The target is an SLH (S-layer homology) domain-containing protein from Bacillus, and the sequence shown may be just one domain of it.

Target sequence: MAGNKIINGYGNGYFGANDNLTREQLVAVLYKSLSLPDTSDNPFTDINDSPFKKEILSLTKSGIFSVNGEKTFNPKNTATRAEIAVVLTKAFNLKIKANYEFNDMKDHWANEYVKALYSNGIASGTGNKNFNSGANVSRAEMAVFLYRAINLNPNFVPKPI

Its site combines a loop region, including Ile6, Ile7, Tyr10, Tyr14 and Phe15, with a helical surface, including Val29 and the stretch from Arg139 to Arg148.

The starting minibinder, 63 residues long: SRFAGMTRREREELIRFLERELAEMQMKFEDLVRKGKANSALGTLIKELIAEYEQMLRELRAM

Computed backbone of the complex, before any changes:
């Protein structure tokens, strides 16, 4: 409560927009963590100027990112918590260990990925039994999620939300 | 300063919050060091976050 007010309540955002992770930055961190094969096969229309073009292509070929109908990656868009749930589930081959659902995820397209994250102990929500799937992901949140995914505890016992 | 306009109480609350966050990141980094992963992508990200928290604390404590 108090930390939330301090971080957000002074109008200048001490962690600001610069603390939010872009989709290409998410790719860069994941690529370095996963040791995936490279490719030059480029299905996208909007990544030629990205410094992470190689990484984007590698993760896409590996199935972690998919190609939309417009064939755009949108590398400068901020990453959402829903997108993190998808890519971590795929990158670490996570399985749903228990069918526990956040209040705000009912009928949400990312619900199964969020269940995989929660039931493996990677994400624990934002309070009031919510996941906040549309919120931007900070670099600090990504560090915590990635730490937990790399150090996955196979004996973790999920509890109801 | 990016913290100008804070009351003493607000400044003290932010310092305590940053100290807790810094300690948690330092613990994670030490674990990565023990695992030989200090220079991994995750290790690099955590080092950057630690440096940012330390800089913010230096600024707040100088006020």
């Amino acid at each position: 409560m108090a930390g939330n007010k301090i971080i957000n309540g002074y109008g200048n955002g001490y962690f600001g927009a610069n603390d939010n992770l872009t989709r290409e930055q998410l790719v860069a961190v994941l690529y370095k963590s996963l040791s995936l094969p490279d490719t030059s096969d480029n299905p996208f229309t909007d990544i030629n100027d990205s410094p992470f073009k190689k990484e984007i292509l590698s993760l896409t070929k590996s199935g972690i990112f998919s190609v939309n109908g417009e064939k755009t990656f949108n590398p400068k868009n901020t990453a959402t918590r829903a997108e993190i749930a998808v890519v971590l589930t795929k990158a670490f081959n996570l399985k749903i260990k228990a069918n526990y659902e956040f209040n705000d995820m009912k009928d949400h397209w990312a619900n199964e990925y969020v269940k995989a994250l929660y039931s493996n102990g990677i994400a624990s929500g934002t309070g009031n039994k919510n996941f906040n799937s549309g919120a931007n992901v900070s670099r600090a949140e990504m560090a915590v999620f990635l730490y937990r995914a790399i150090n996955l505890n196979p004996n973790f016992v999920p509890k109801p939300i | 300063s990016r913290f100008a306009g804070m009351t003493r109480r607000e400044r003290e609350e932010l310092i305590r919050f940053l100290e807790r966050e810094l300690a948690e990141m330092q613990m994670k980094f030490e674990d990565l060091v023990r695992k030989g992963k200090a220079n991994s992508a995750l290790g690099t990200l955590i080092k950057e976050l630690i440096a940012e928290y330390e800089q913010m604390l230096r600024e707040l404590r100088a006020m």

Every structure described here is a computational estimate, as is every gain, loss or lack of effect. Each candidate makes one change to the incumbent, the best binder so far.

## Candidate 1

What does Leu49Ala do in the binder's second helix?

Prediction: Leu49Ala scores below the starting design. Neither can be placed reliably on the target, so contacts offer no explanation.

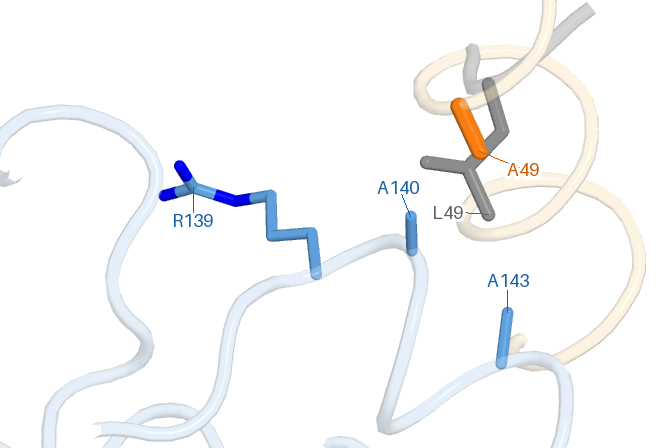
Leu49Ala, with the old side chain gray, the new one orange, and target Arg139, Ala140 and Ala143 blue. Each close-up shows one of several predicted models, with close polar atoms joined by dashes; the description keeps to bonds found in a majority of the models.

## Candidate 2

How does Tyr53Leu fare in the same helix?

Prediction: Tyr53Leu is expected to reduce affinity. An aromatic ring and its hydroxyl are lost, but the binder's position is too uncertain to say what they touch.

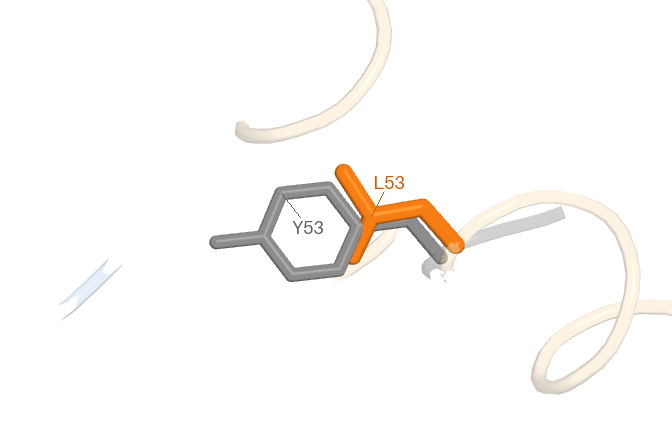
Tyr53Leu, with the old binder overlaid on the new pose.

## Candidate 3

What follows from Phe3Asp in the binder's opening loop?

Prediction: The effect of Phe3Asp is negative. An acid replaces a hydrophobic ring, again without a dependable model of the interface.

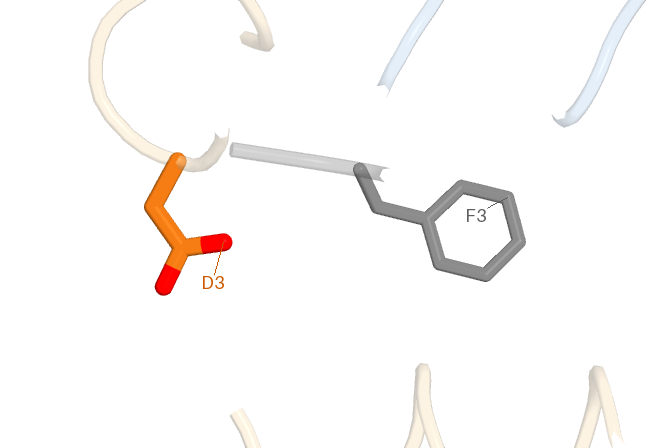
Phe3Asp, with the old binder superimposed on the new pose.

## Candidate 4

What happens when Glu48Gln removes a charge from the second helix?

Prediction: Glu48Gln is predicted to bind more weakly. Its contacts are uncertain, and the starting design remains the incumbent.

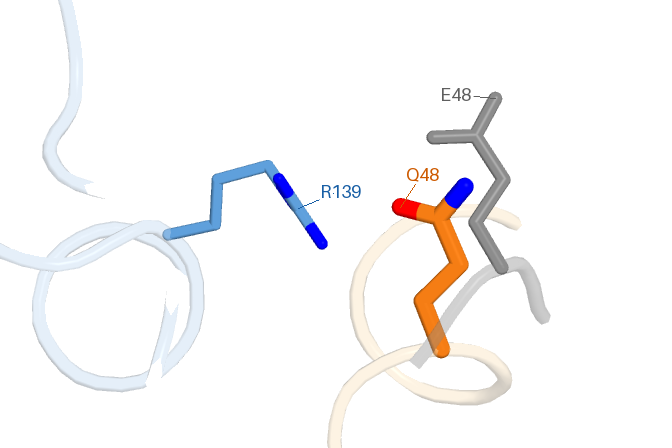
Glu48Gln beside target Arg139.

## Candidate 5

What does Phe17His do in the first helix?

Prediction: Phe17His scores above the start and becomes the incumbent. The binder now has a credible placement, with its His17 against target Ile7. A smaller, more polar ring may suit this edge of the site, though there are no reliable earlier contacts to compare.

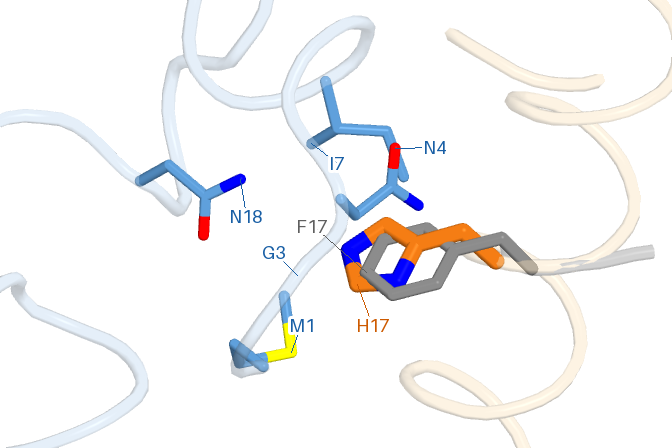
Phe17His with target Asn4, Ile7 and Asn18.

## Candidate 6

How does Glu52Trp fare in the second helix?

Prediction: Glu52Trp is expected to reduce affinity greatly. Binder Glu52 forms a salt bridge with target Arg139 and a hydrogen bond to the backbone of target Ala17. A bulky, neutral ring probably cannot replace these interactions, and the binder's placement becomes uncertain.

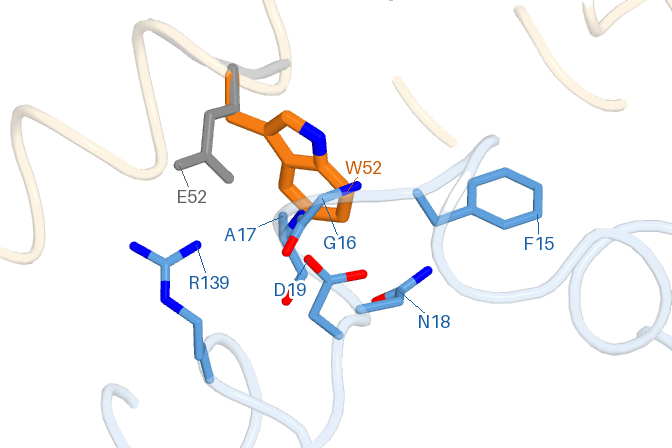
Glu52Trp overlaid on the earlier pose, near target Phe15, Ala17, Asp19 and Arg139.

## Candidate 7

What about Glu48His, one helical turn away?

Prediction: Glu48His scores far below the incumbent. Binder Glu48 pairs with target Arg139, while the variant has no trustworthy placement. At this stage, the interface may depend on that salt bridge.

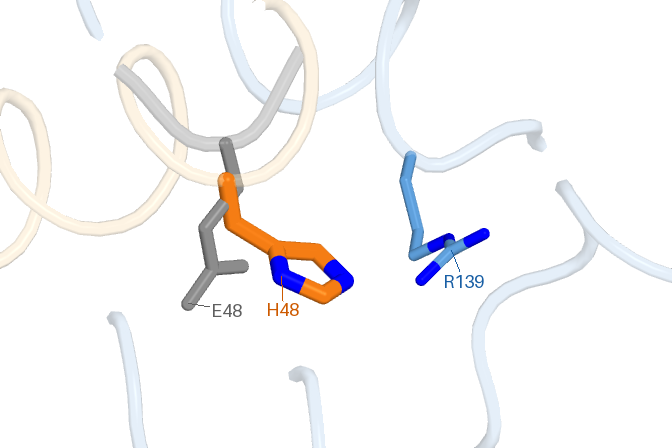
Glu48His beside target Arg139.

## Candidate 8

What is the effect of Leu32Trp in the first helix?

Prediction: With Leu32Trp, predicted binding is sharply reduced. Binder Leu32 rests against target Tyr147. Tryptophan may be too large for that space, as the model no longer settles on a clear binding mode.

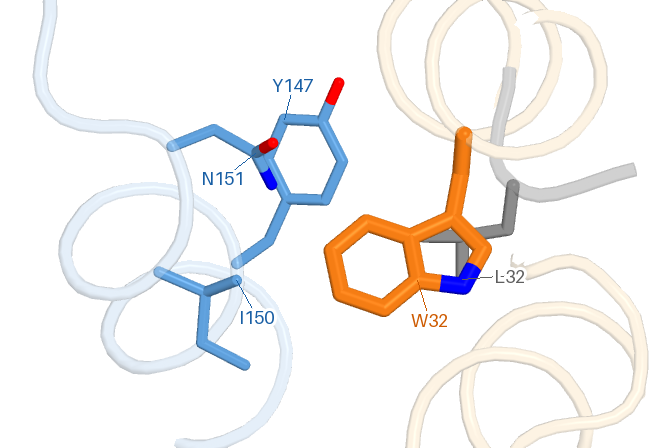
Leu32Trp with target Tyr147, Ile150 and Asn151.

## Candidate 9

How does Lys28Tyr fare in the same helix?

Prediction: Lys28Tyr is predicted to bind much more tightly and is carried forward. Like the lysine, the tyrosine lies against target Val144 and Tyr147, but it adds a hydrogen bond to target Arg148. Binder Glu24 also gains a salt bridge to that arginine. These gains seem to outweigh lost packing between binder Met25 and target Ala140, and between binder Leu45 and target Arg139.

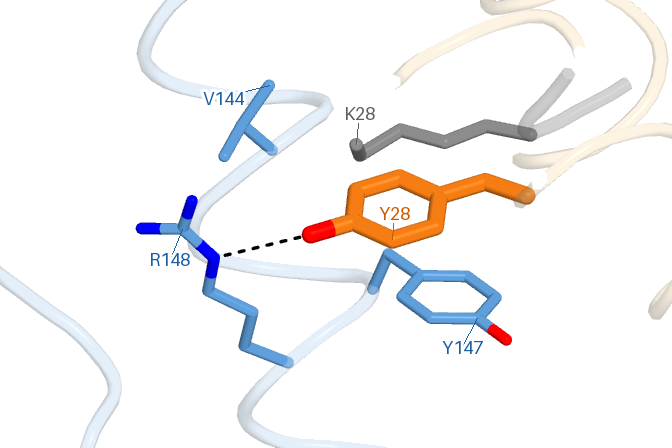
Lys28Tyr with target Val144, Tyr147 and Arg148.

## Candidate 10

What does Leu32Pro do?

Prediction: The effect of Leu32Pro is strongly negative. The leucine that meets target Tyr147 is gone, and the binder cannot be placed with confidence. Proline also tends to disrupt helices. Together with the tryptophan result, this suggests a need for a medium-sized, helix-friendly side chain.

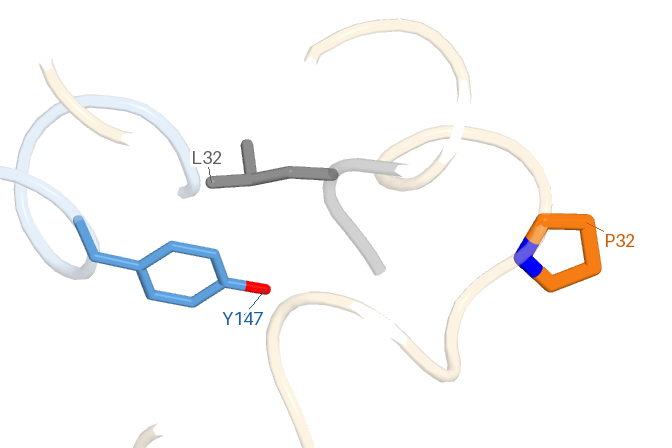
Leu32Pro overlaid on the earlier pose, beside target Tyr147.

## Candidate 11

What follows from Leu45Ser in the second helix?

Prediction: Leu45Ser scores far below the incumbent. Leucine sits against target Ala143, which serine only grazes, so the small polar group probably leaves a hydrophobic patch poorly covered. Binder His17 also trades a hydrogen bond to target Asn4 for contact with target Ile7.

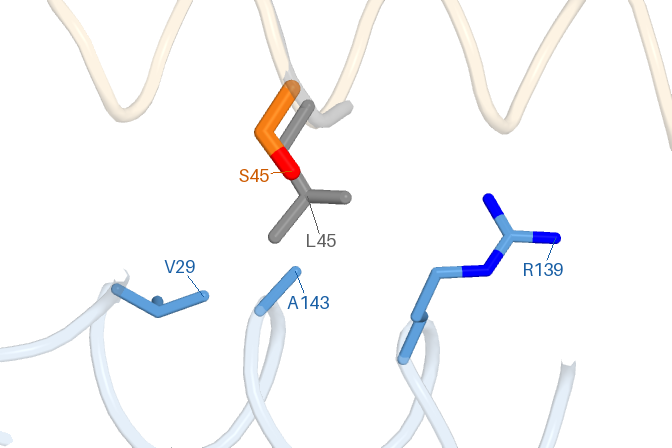
Leu45Ser with target Val29, Arg139 and Ala143.

## Candidate 12

What happens when Glu10Lys reverses a charge in the first helix?

Prediction: Glu10Lys leaves predicted binding essentially unchanged and is not kept. The side chain moves from target Ile6 to target Tyr10, while binder Met6 and His17 lose contacts with target Ile6 and Asn4, respectively. Neither charge forms a salt bridge with the target, which may explain the tolerance.

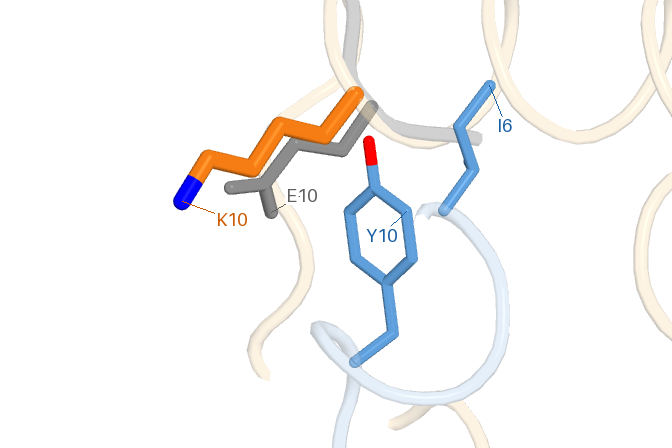
Glu10Lys with target Ile6 and Tyr10.

## Candidate 13

How does Ile46Phe fare in the second helix?

Prediction: Ile46Phe is expected to enhance affinity and joins the incumbent. Isoleucine only brushes target Ala143, whereas phenylalanine packs against target Ala143, Val144 and Tyr147. The larger ring appears to fill unused hydrophobic space. Binder Glu52 also gains packing with target Ala17.

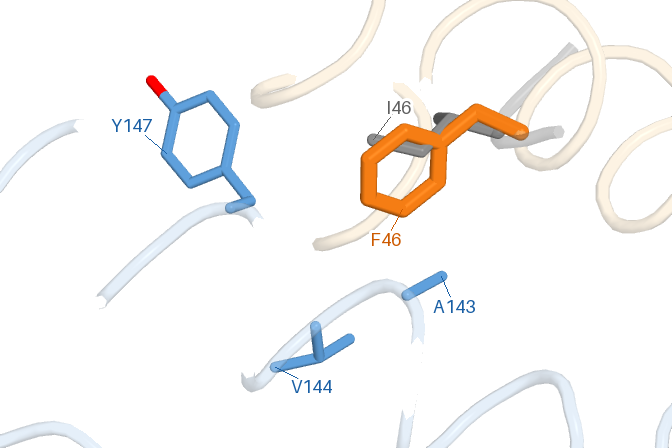
Ile46Phe with target Ala143, Val144 and Tyr147.

## Candidate 14

What is the effect of Leu45Ile?

Prediction: Leu45Ile scores about level with the incumbent, which stays. Isoleucine keeps leucine's contact with target Val29 but loses target Ala143. Among other shifts, the binder's N-terminal region trades contacts with target Phe15 for target Tyr14. Unlike serine, isoleucine preserves hydrophobic bulk, which is probably what matters here.

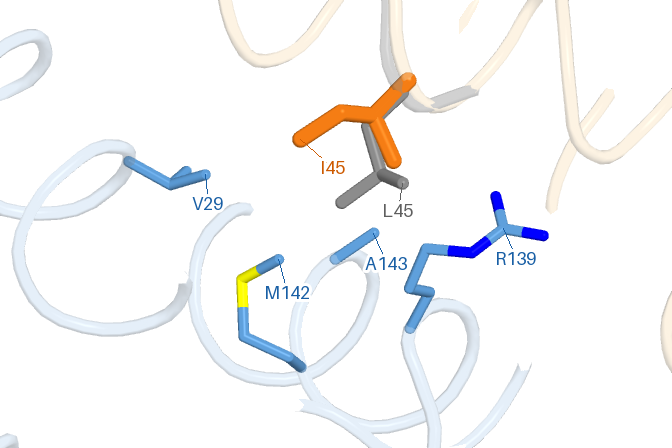
Leu45Ile with target Val29, Arg139, Met142 and Ala143.

## Candidate 15

What does Glu48His do on the present incumbent?

Prediction: This time Glu48His has little predicted effect, and it is not adopted. The salt bridge to target Arg139 disappears, histidine finds no lasting partner, and binder Glu13 and Leu14 lose contacts with the target loop. With Tyr28 and Phe46 in place, the binder may rely less on that bridge.

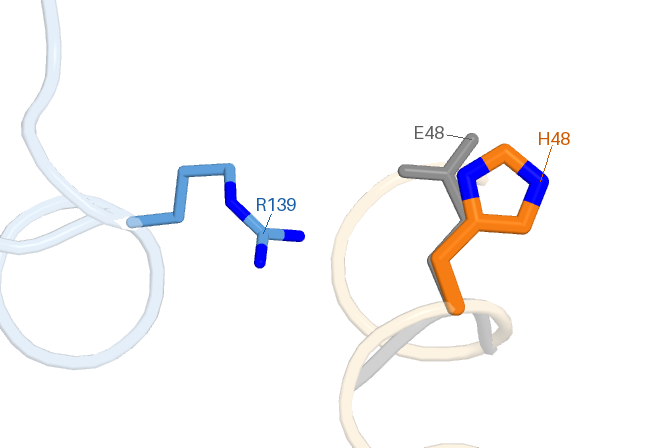
Glu48His next to target Arg139.

## Candidate 16

How does Met56Leu fare, late in the second helix?

Prediction: Predicted binding is about the same with Met56Leu, so methionine stays. Both side chains lean on target Phe15, suggesting that either hydrophobic group serves. A new backbone hydrogen bond between binder Met6 and target Tyr10 brings no evident benefit.

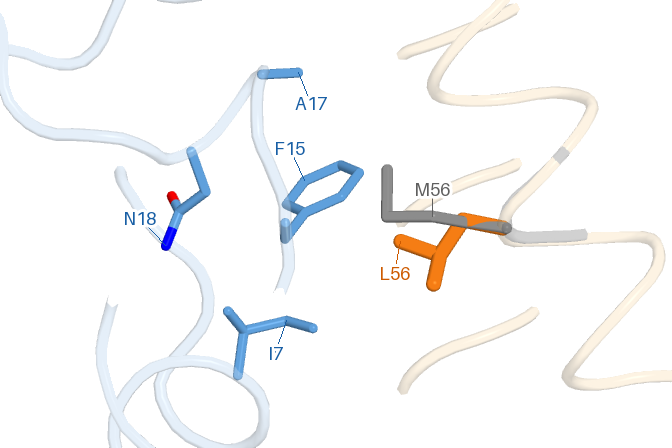
Met56Leu with target Ile7, Phe15, Ala17 and Asn18.

## Candidate 17

What does Leu49Ala do on the present incumbent?

Prediction: Leu49Ala now improves predicted binding and is kept. Leucine touches target Ala17, Arg139 and Ala140, while alanine touches only Ala140, and the binder shifts. Its Phe3 and Leu14 move from target Phe15 to Tyr14, its Met25 reaches target Ala140, and its Met6 leaves target Tyr10. The smaller side chain may allow better seating. Since the same change lowers the starting design's score, the benefit apparently depends on the changes kept in between.

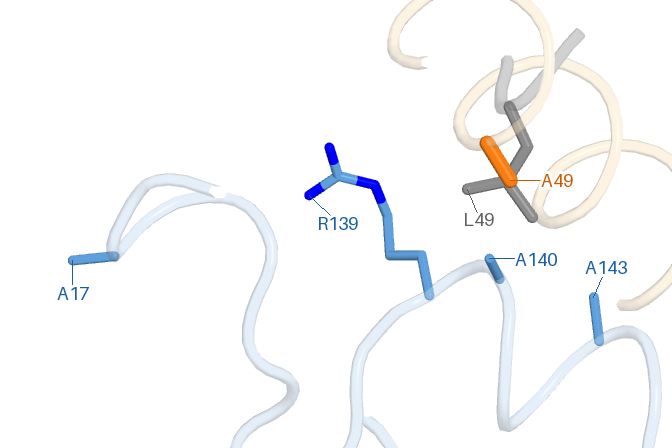
Leu49Ala with target Ala17, Arg139, Ala140 and Ala143.

## Candidate 18

What follows from Tyr53Asp?

Prediction: Tyr53Asp is roughly neutral and is not retained. Tyrosine lies against target Phe15 and Ala140, while aspartate scarcely reaches Ala140. Other contacts rearrange, and new packing by binder Glu21 and Tyr28 against target Ala140 and Val144, respectively, may offset the losses. The contacts do not explain why leucine here lowers the starting design's score.

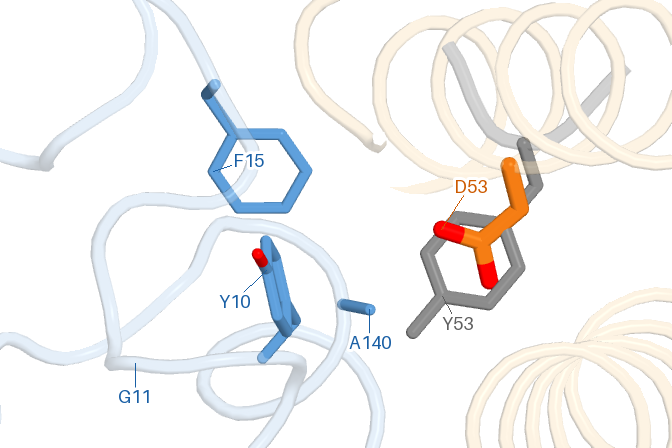
Tyr53Asp with target Tyr10, Phe15 and Ala140.

## Candidate 19

How does Met6Val fare in the binder's opening loop?

Prediction: Met6Val scores on a par with the incumbent and does not replace it. Methionine skims target Ile6 and Tyr14, whereas valine makes fuller contact with Tyr14, joined by binder Arg2. At target Val144, contact passes from binder Met25 to Tyr28. The extra loop packing seems to count for little.

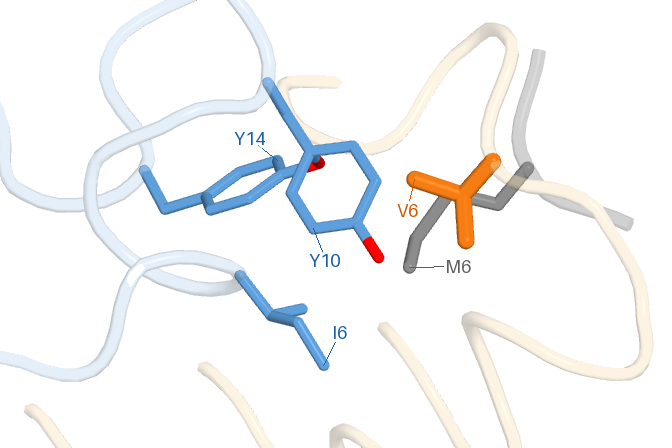
Met6Val with target Ile6, Tyr10 and Tyr14.

## What does this target want from a binder?

The best design is candidate 17, which combines Phe17His, Lys28Tyr, Ile46Phe and Leu49Ala. It scores far above the start, and its interface is modelled with confidence.

Its sequence: SRFAGMTRREREELIRHLERELAEMQMYFEDLVRKGKANSALGTLFKEAIAEYEQMLRELRAM

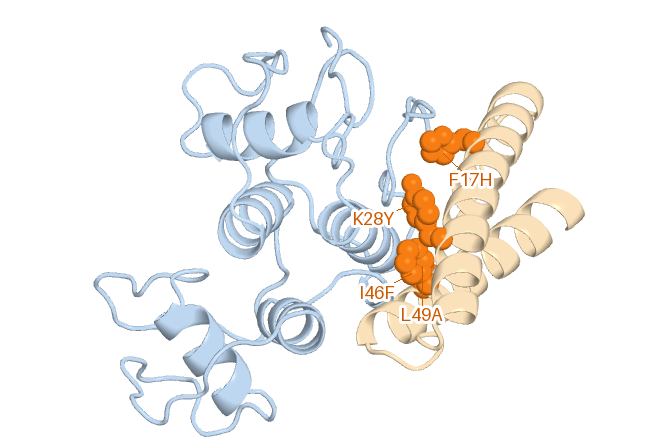
The final complex, with the target pale blue, the binder pale orange, and side chains that differ from the start as orange spheres.

The predictions favor hydrophobic coverage of target Val29, Ala143, Val144 and Tyr147. On the binder, that means leucine at 32, leucine or isoleucine at 45, and phenylalanine at 46. They also favor polar partners for the flanking arginines: binder Tyr28 and Glu24 for target Arg148, and binder Glu48 for target Arg139, although that last bridge is dispensable in a later design.

Facing the target loop, the predictions prefer histidine to phenylalanine at binder position 17 and accept methionine or leucine at 56. Alanine at 49 is favored only in the more developed interface. Binder positions 6 and 10 tolerate the changes tried, while the response at 53 is mixed.

The changes to avoid in the binder, on these predictions, are tryptophan or proline at 32, serine at 45, and tryptophan in place of Glu52.